# Editing a nanobody against a Pseudomonadota antibiotic biosynthesis monooxygenase

Target, an antibiotic biosynthesis monooxygenase from Pseudomonadota: MSDQIEVVAVLQAKPGHEAALEAAAKACIAPTRAENGCISYVLHVDTNKAGKLVFIESWTDKPALDAHMQTAHFKTLAGQLEELVDGGASAVTIDVLKKIA

Starting nanobody, numbered sequentially along its chain: QVQLVESGGGLVQAGASLRLSCAASGSISSVIILEGGWYRQAPGKQRELVAAISAITGDKNYADSVKGRFTISRDRAKNMVYLQMNSLKPEDTAVYYCNFKYIYRGETEESWGQGTQVTVSS

Backbone model:
Amino acid sequence: MSDQIEVVAVLQAKPGHEAALEAAAKACIAPTRAENGCISYVLHVDTNKAGKLVFIESWTDKPALDAHMQTAHFKTLAGQLEELVDGGASAVTIDVLKKIA
Amino acid sequence: QVQLVESGGGLVQAGASLRLSCAASGSISSVIILEGGWYRQAPGKQRELVAAISAITGDKNYADSVKGRFTISRDRAKNMVYLQMNSLKPEDTAVYYCNFKYIYRGETEESWGQGTQVTVSS
Repeated sequence: MSDQIEVVAVLQAKPGHEAALEAAAKACIAPTRAENGCISYVLHVDTNKAGKLVFIESWTDKPALDAHMQTAHFKTLAGQLEELVDGGASAVTIDVLKKIA
Repeated sequence: QVQLVESGGGLVQAGASLRLSCAASGSISSVIILEGGWYRQAPGKQRELVAAISAITGDKNYADSVKGRFTISRDRAKNMVYLQMNSLKPEDTAVYYCNFKYIYRGETEESWGQGTQVTVSS
């Protein structure tokens, strides 16, 4: 039995902010991968929707994800989202998932 | 900043039910909400957690004194947090405060409502 969780986070760039959002998201990758409890942390682009970025992540448990959201590198990215994300920071979706098959 | 407004308090008889609502407004598009919760404070006592719900995981946490009687829920689209309070007891009499914890401009912050009175008569 595993406490491991998967996370899908979706960010849609404002028109004209696609490159800036991608750069901001990329800057979060290396420090996140260095965190205790980060199993994987991978940034993707949607092949059918311009400016849609998707983080697909694995964490050892929910406390590891909670700790991640308190890090300086996460907060730096979060602070950029109002200007970069269509709909503002609140439009970012975060789904926390448990593998069942 | 995020502004919180509670509603749904009142005077009820023991055994009755109430539903508290908390509406978030203000800089709501600029925040990542981490948690919504309800706290209460009776006269002369410290403010205590009643129930909390993670906006990220959906996990719920309840004070032992309300487990099985109170249910917290969240409407993400409306930025609402609710507290369904069943089987009310005189010991539940308090001012109930809504609390949101969130990230705003890269910092962890929290906001409190002004409170709504719940009075349960025997």

All structures and binding outcomes here came from computation, and none was measured.

## Design 1: p.Thr108Ile

The CDR3 edit p.Thr108Ile was expected to hurt binding severely. In the starting nanobody, Thr108 formed hydrogen bonds with Gln70 and Lys75 in the target's helical region. Isoleucine has no hydroxyl to make such bonds, which may explain the loss, but the edited complex could not be modelled reliably enough to tell. The starting sequence remained the running best.

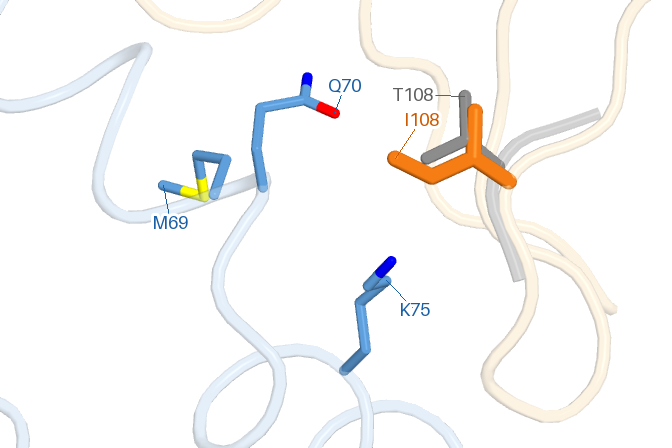
The p.Thr108Ile edit near target Met69, Gln70 and Lys75, with the old side chain in gray, the new one in orange and target residues in blue. Each close-up shows one of several predicted models, with close polar atoms joined by dashes; the discussion ignores those that don't recur across predictions.

## Design 2: p.Thr57Asp

With p.Thr57Asp in CDR2, predicted affinity stayed about level. Threonine had rested against target Lys62 and Val96. Aspartate kept the Val96 contact and formed a salt bridge with Lys62, while binder Thr108 lost its hydrogen bond to target Lys75. That loss, or the cost of stripping water from a charged group, may have offset the new bridge. The edit was not kept.

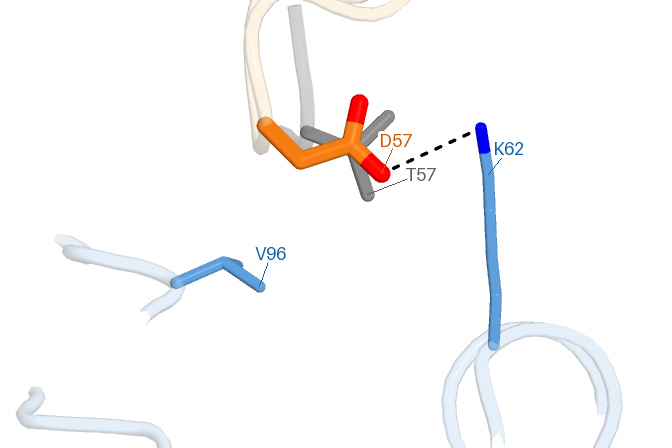
The p.Thr57Asp edit beside target Lys62 and Val96.

## Design 3: p.Val31Pro

In CDR1, p.Val31Pro was computed to be unfavorable. Valine had only grazed target Ala89 and Ser90, and proline made no consistent contact.

Other binder residues shifted, however. Ser29 lost its backbone hydrogen bond with target Ser90, and Ile56 lost contact with target Ile94. New contacts from Ser30, Ser54 and Thr57 to target Ala89, Asp66 and Lys62, respectively, evidently did not compensate. Proline restricts the backbone and may have changed how the nanobody sat, so Val31 stayed.

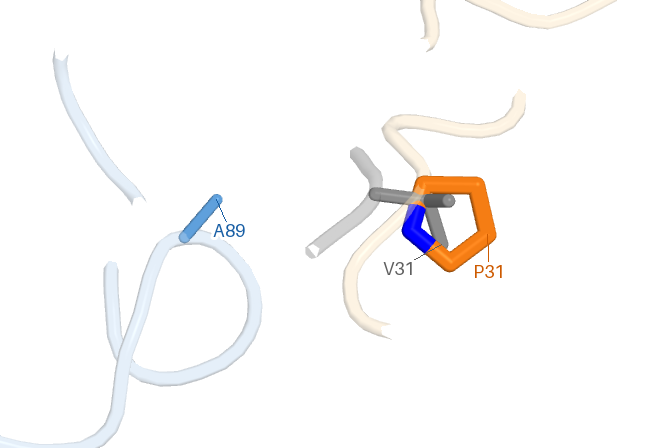
The p.Val31Pro edit near target Ala89.

## Design 4: p.Ile32Leu

Predicted affinity rose with p.Ile32Leu in CDR1. Isoleucine had leaned on target Ala78, whereas leucine reached Phe74, and binder Ile103 took up the Ala78 contact. The two side chains are equally large, but leucine branches farther from the backbone, which probably suited this hydrophobic patch better. This design became the running best.

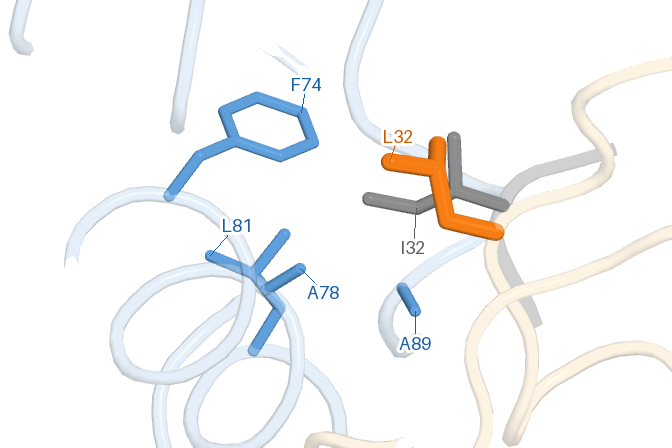
The p.Ile32Leu edit among target Phe74, Ala78, Leu81 and Ala89.

## Design 5: p.Arg105Lys

The CDR3 edit p.Arg105Lys was computed to be roughly neutral. Both arginine and lysine merely brushed target Gly79. Exchanging one long, positive side chain for another apparently mattered little at so peripheral a position, and the running best was unchanged.

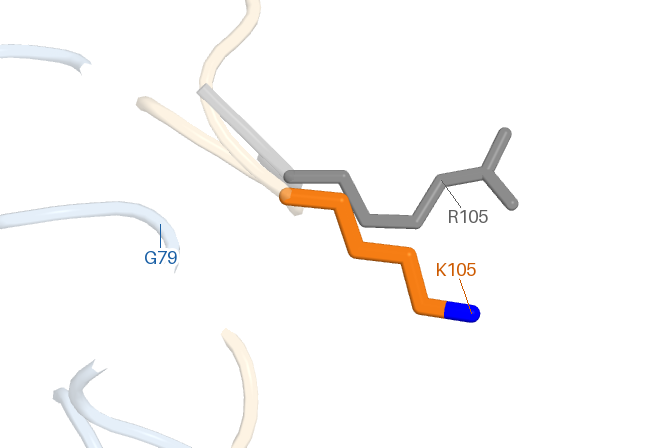
The p.Arg105Lys edit near target Gly79.

## Design 6: p.Lys60Ile

No real change in affinity was expected from p.Lys60Ile in CDR2. Neither residue made lasting contact with the target. Even a switch from charged to hydrophobic chemistry can pass unnoticed when the side chain has no partner across the interface. Lys60 was retained.

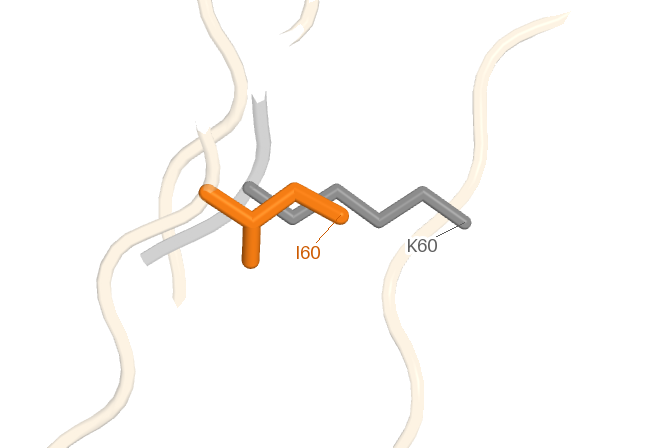
The p.Lys60Ile edit, with no target residue close enough to be drawn.

## Design 7: p.Glu35Ser

Predicted affinity fell sharply with p.Glu35Ser in CDR1. Glu35 had no stable contact with the target, yet the serine version gave no trustworthy model of the complex. The contacts did not explain this result. Glutamate may have supported the nanobody's own loop structure, and it stayed in the running best.

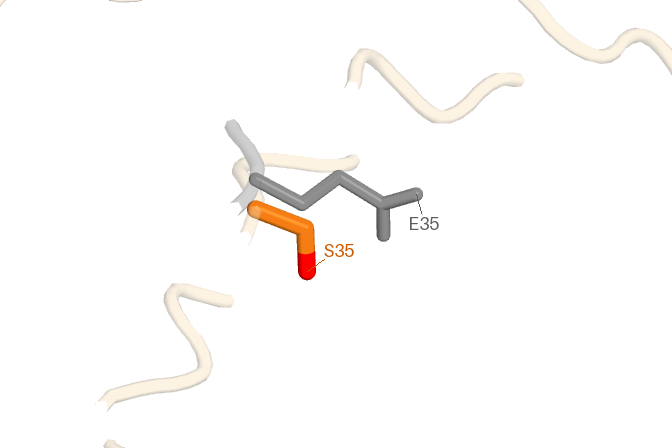
The p.Glu35Ser edit, with no target residue within drawing range.

## Design 8: p.Ser54Lys

The CDR2 edit p.Ser54Lys was expected to enhance affinity. Serine had not engaged the target consistently, while the longer lysine lay against target Asp66. Binder Asp59 also came close to Asp66, bringing like charges together. No salt bridge was modelled for Lys54, but its reach and positive charge plausibly suited this acidic spot. The edit joined p.Ile32Leu in the running best.

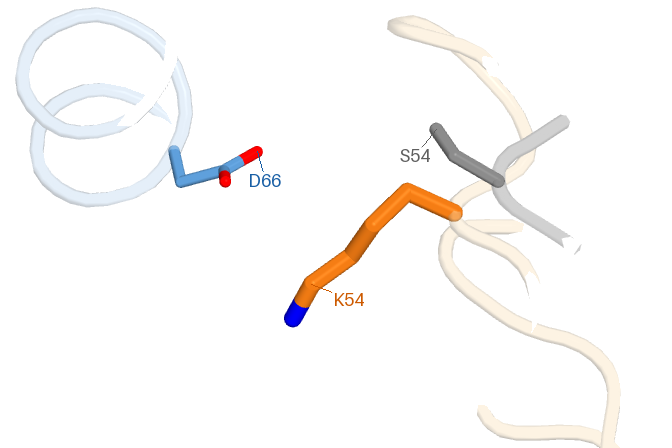
The p.Ser54Lys edit beside target Asp66.

## Design 9: p.Arg105His

Predicted affinity hardly moved with p.Arg105His in CDR3. In the running best, arginine lightly touched target Gly79 and Glu82, and histidine kept only the faint Gly79 contact. Since both lysine and the shorter, largely uncharged histidine were tolerated, this side chain probably contributed little. The edit was not carried forward.

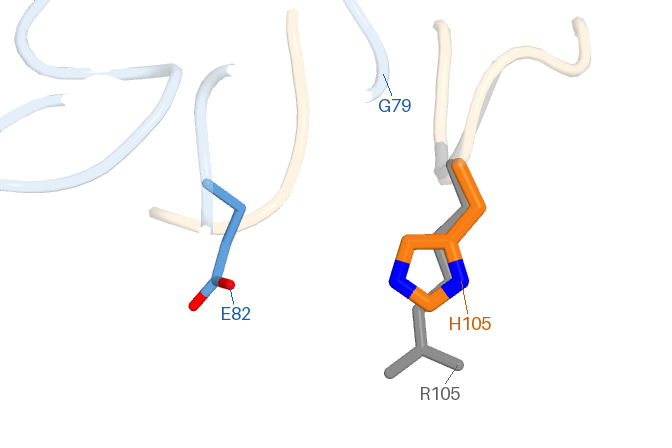
The p.Arg105His edit near target Gly79 and Glu82.

## Design 10: p.Gly106Ile

Also in CDR3, p.Gly106Ile was expected to reduce affinity. Glycine had skimmed target Lys75 and Gly79, and isoleucine made similarly faint contact with Lys75 and Thr76. Binder Arg105 gained a backbone hydrogen bond with target Gly79, so lost contacts were no obvious explanation. The loop may have needed glycine's small size or backbone freedom to lie along the target helix. Gly106 was kept.

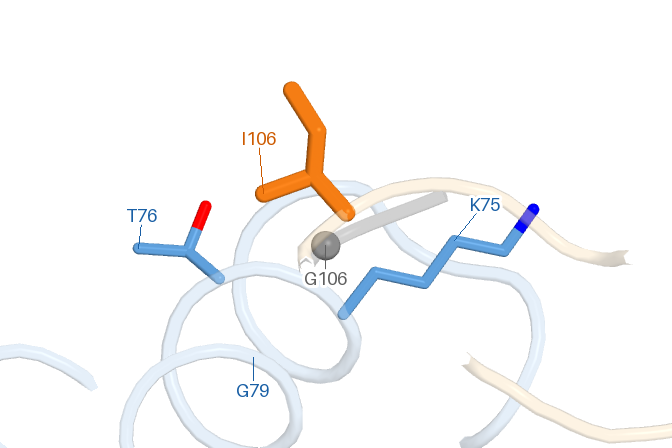
The p.Gly106Ile edit near target Lys75, Thr76 and Gly79.

## Design 11: p.Gly106Trp

The edit p.Gly106Trp was computed to be strongly unfavorable. Where glycine had made only glancing contact, tryptophan pressed against target Thr76 and Gly79 and formed a hydrogen bond with the Thr76 backbone. These additions did not account for the outcome. Together with the isoleucine result, it suggested that bulk here strained or displaced CDR3, with the larger residue costing more. The running best stood.

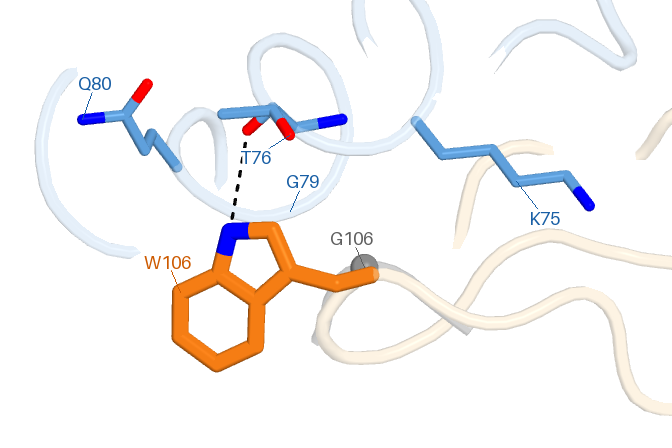
The p.Gly106Trp edit beside target Lys75, Thr76, Gly79 and Gln80.

## Design 12: p.Leu32Trp

Predicted affinity rose substantially with p.Leu32Trp in CDR1. Leucine had packed against target Phe74. Tryptophan kept that contact and extended to Met69, Ala78, Leu81, Val92 and Ile94, spanning helix, loop and strand. Its broad ring system probably filled a hydrophobic pocket that isoleucine and leucine had only partly occupied.

Binder Thr57 also gained a backbone hydrogen bond to target Lys62, contact with Leu65 and a hydrogen bond to Asp66, although binder Ser29 lost its backbone bond with target Ser90. This design, carrying Trp32 and Lys54, became the running best.

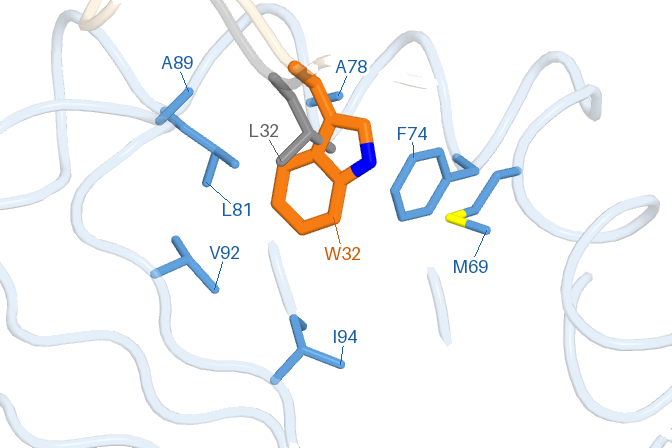
The p.Leu32Trp edit among target Met69, Phe74, Ala78, Leu81, Ala89, Val92 and Ile94.

## Design 13: p.Ile56Asp

In CDR2, p.Ile56Asp was expected to hurt binding badly. Isoleucine had nestled against target Met69 and Ile94, but aspartate reached only Met69. Binder Trp32 lost its own Met69 contact, and binder Thr57 lost both its backbone bond to target Lys62 and its contact with Leu65. A carboxylate was probably costly on this nonpolar surface, especially with target Asp66 nearby. The edit was dropped.

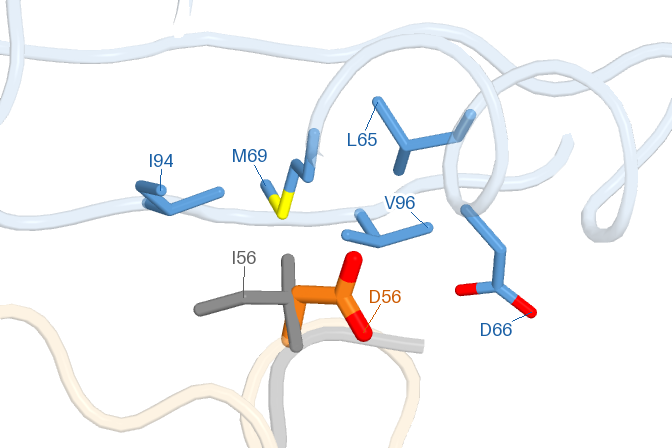
The p.Ile56Asp edit near target Leu65, Asp66, Met69, Ile94 and Val96.

## Design 14: p.Trp32Met

With p.Trp32Met in CDR1, predicted affinity fell. Methionine still touched target Phe74 and Ala78 but did not reach Met69, Leu81, Val92 or Ile94. Binder Ser29 regained its backbone bond with target Ser90, while binder Thr57 lost its hold on target Leu65 and Asp66. Hydrophobicity alone seemed insufficient, since a slender chain could not cover the pocket as tryptophan had. Trp32 remained.

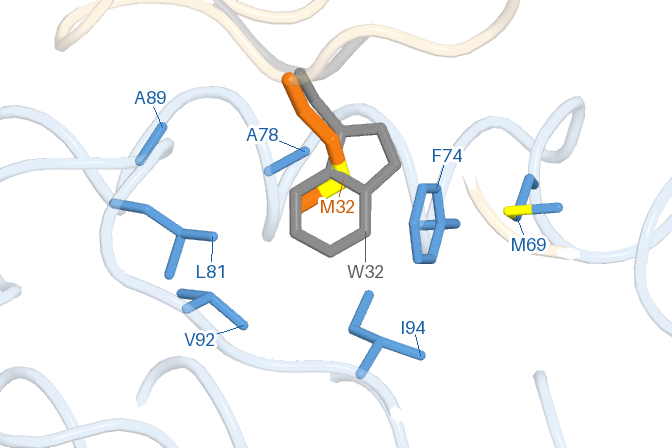
The p.Trp32Met edit among target Met69, Phe74, Ala78, Leu81, Ala89, Val92 and Ile94.

## Design 15: p.Ile56Leu

The CDR2 edit p.Ile56Leu was expected to reduce affinity. Leucine preserved the contacts with target Met69 and Ile94 and added Leu65 and Val96, and binder Leu34 gained contact with Met69. The wider set of contacts left the decline unexplained. Isoleucine's branch next to the backbone may have given a snugger fit or a steadier loop. The running best kept Ile56.

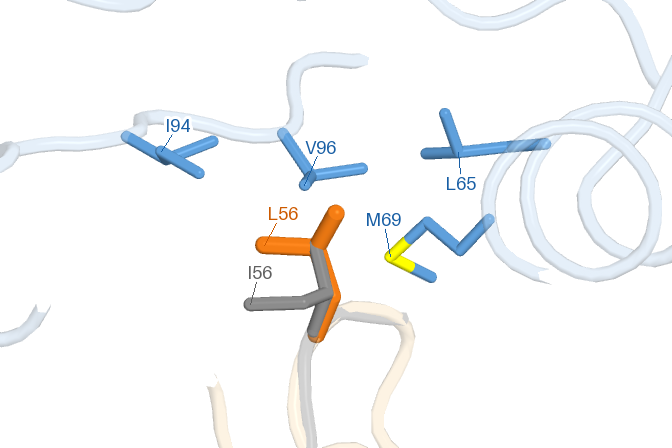
The p.Ile56Leu edit among target Leu65, Met69, Ile94 and Val96.

## Design 16: p.Ile56Pro

The edit p.Ile56Pro was computed to be unfavorable. Proline touched target Met69 and Ile94, as isoleucine had, and also Val96, so the contacts again offered no clear cause. Across aspartate, leucine and proline, the simplest inference was that this position needed both nonpolar character and isoleucine's particular shape, with charge costing the most. The edit was not adopted.

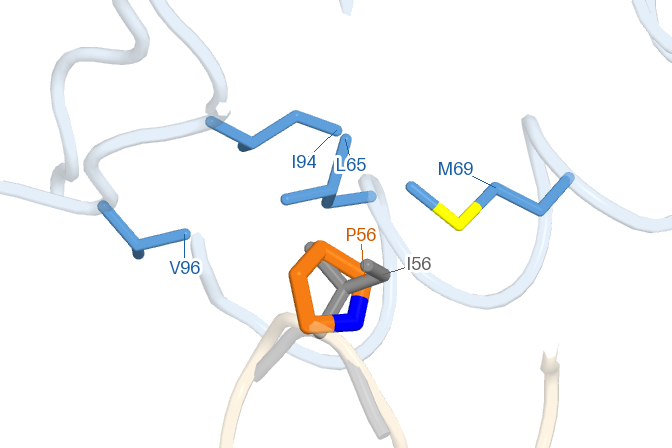
The p.Ile56Pro edit among target Leu65, Met69, Ile94 and Val96.

## The final design and what the target wants

The best design overall was Design 12, which differed from the start by p.Ile32Trp + p.Ser54Lys. Its predicted affinity was far higher than that of the starting nanobody, and its interface was modelled with confidence.

Final sequence: QVQLVESGGGLVQAGASLRLSCAASGSISSVWILEGGWYRQAPGKQRELVAAIKAITGDKNYADSVKGRFTISRDRAKNMVYLQMNSLKPEDTAVYYCNFKYIYRGETEESWGQGTQVTVSS

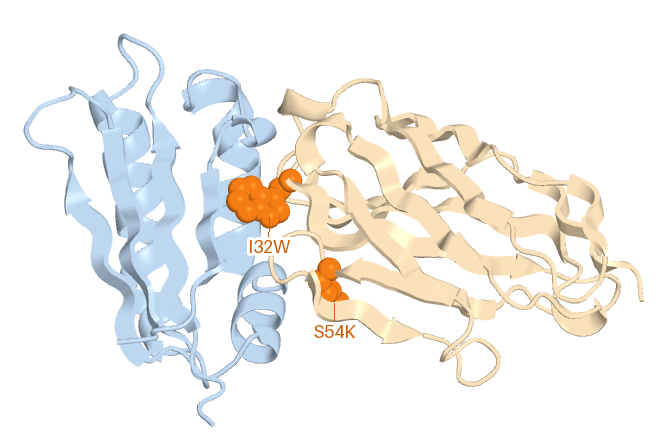
The whole final complex, with the target in pale blue, the binder in pale orange and the side chains that differ from the start as orange spheres.

Above all, the predictions favored a large aromatic residue at binder position 32, where tryptophan occupied the pocket lined by target Met69, Phe74, Ala78, Leu81, Val92 and Ile94. Beside it, they favored isoleucine at position 56, against target Met69 and Ile94. Around this hydrophobic core they preferred lysine at position 54, facing target Asp66, and threonine at position 108, hydrogen-bonded to target Lys75. Binder Thr57 engaged target Lys62, Leu65 and Asp66, though aspartate had done about as well there in the starting sequence.

Further modelled contacts joined binder Ser29 to target Ala89, Ser30 to Glu82, Asp59 to Lys62, framework Arg76 to the Val92 backbone, and Ile103 to Phe74, Lys75 and Ala78. None of these binder residues was edited, so their preferences remained unknown. Binder positions 60 and 105 tolerated the edits tried.

The predictions argued against smaller side chains at binder position 32, charge or altered shape at 56, bulk at 106, proline at 31, and replacing Thr108 with isoleucine or Glu35 with serine. They favored filling the target's hydrophobic pocket while preserving the residues that appeared to hold the surrounding loops in place.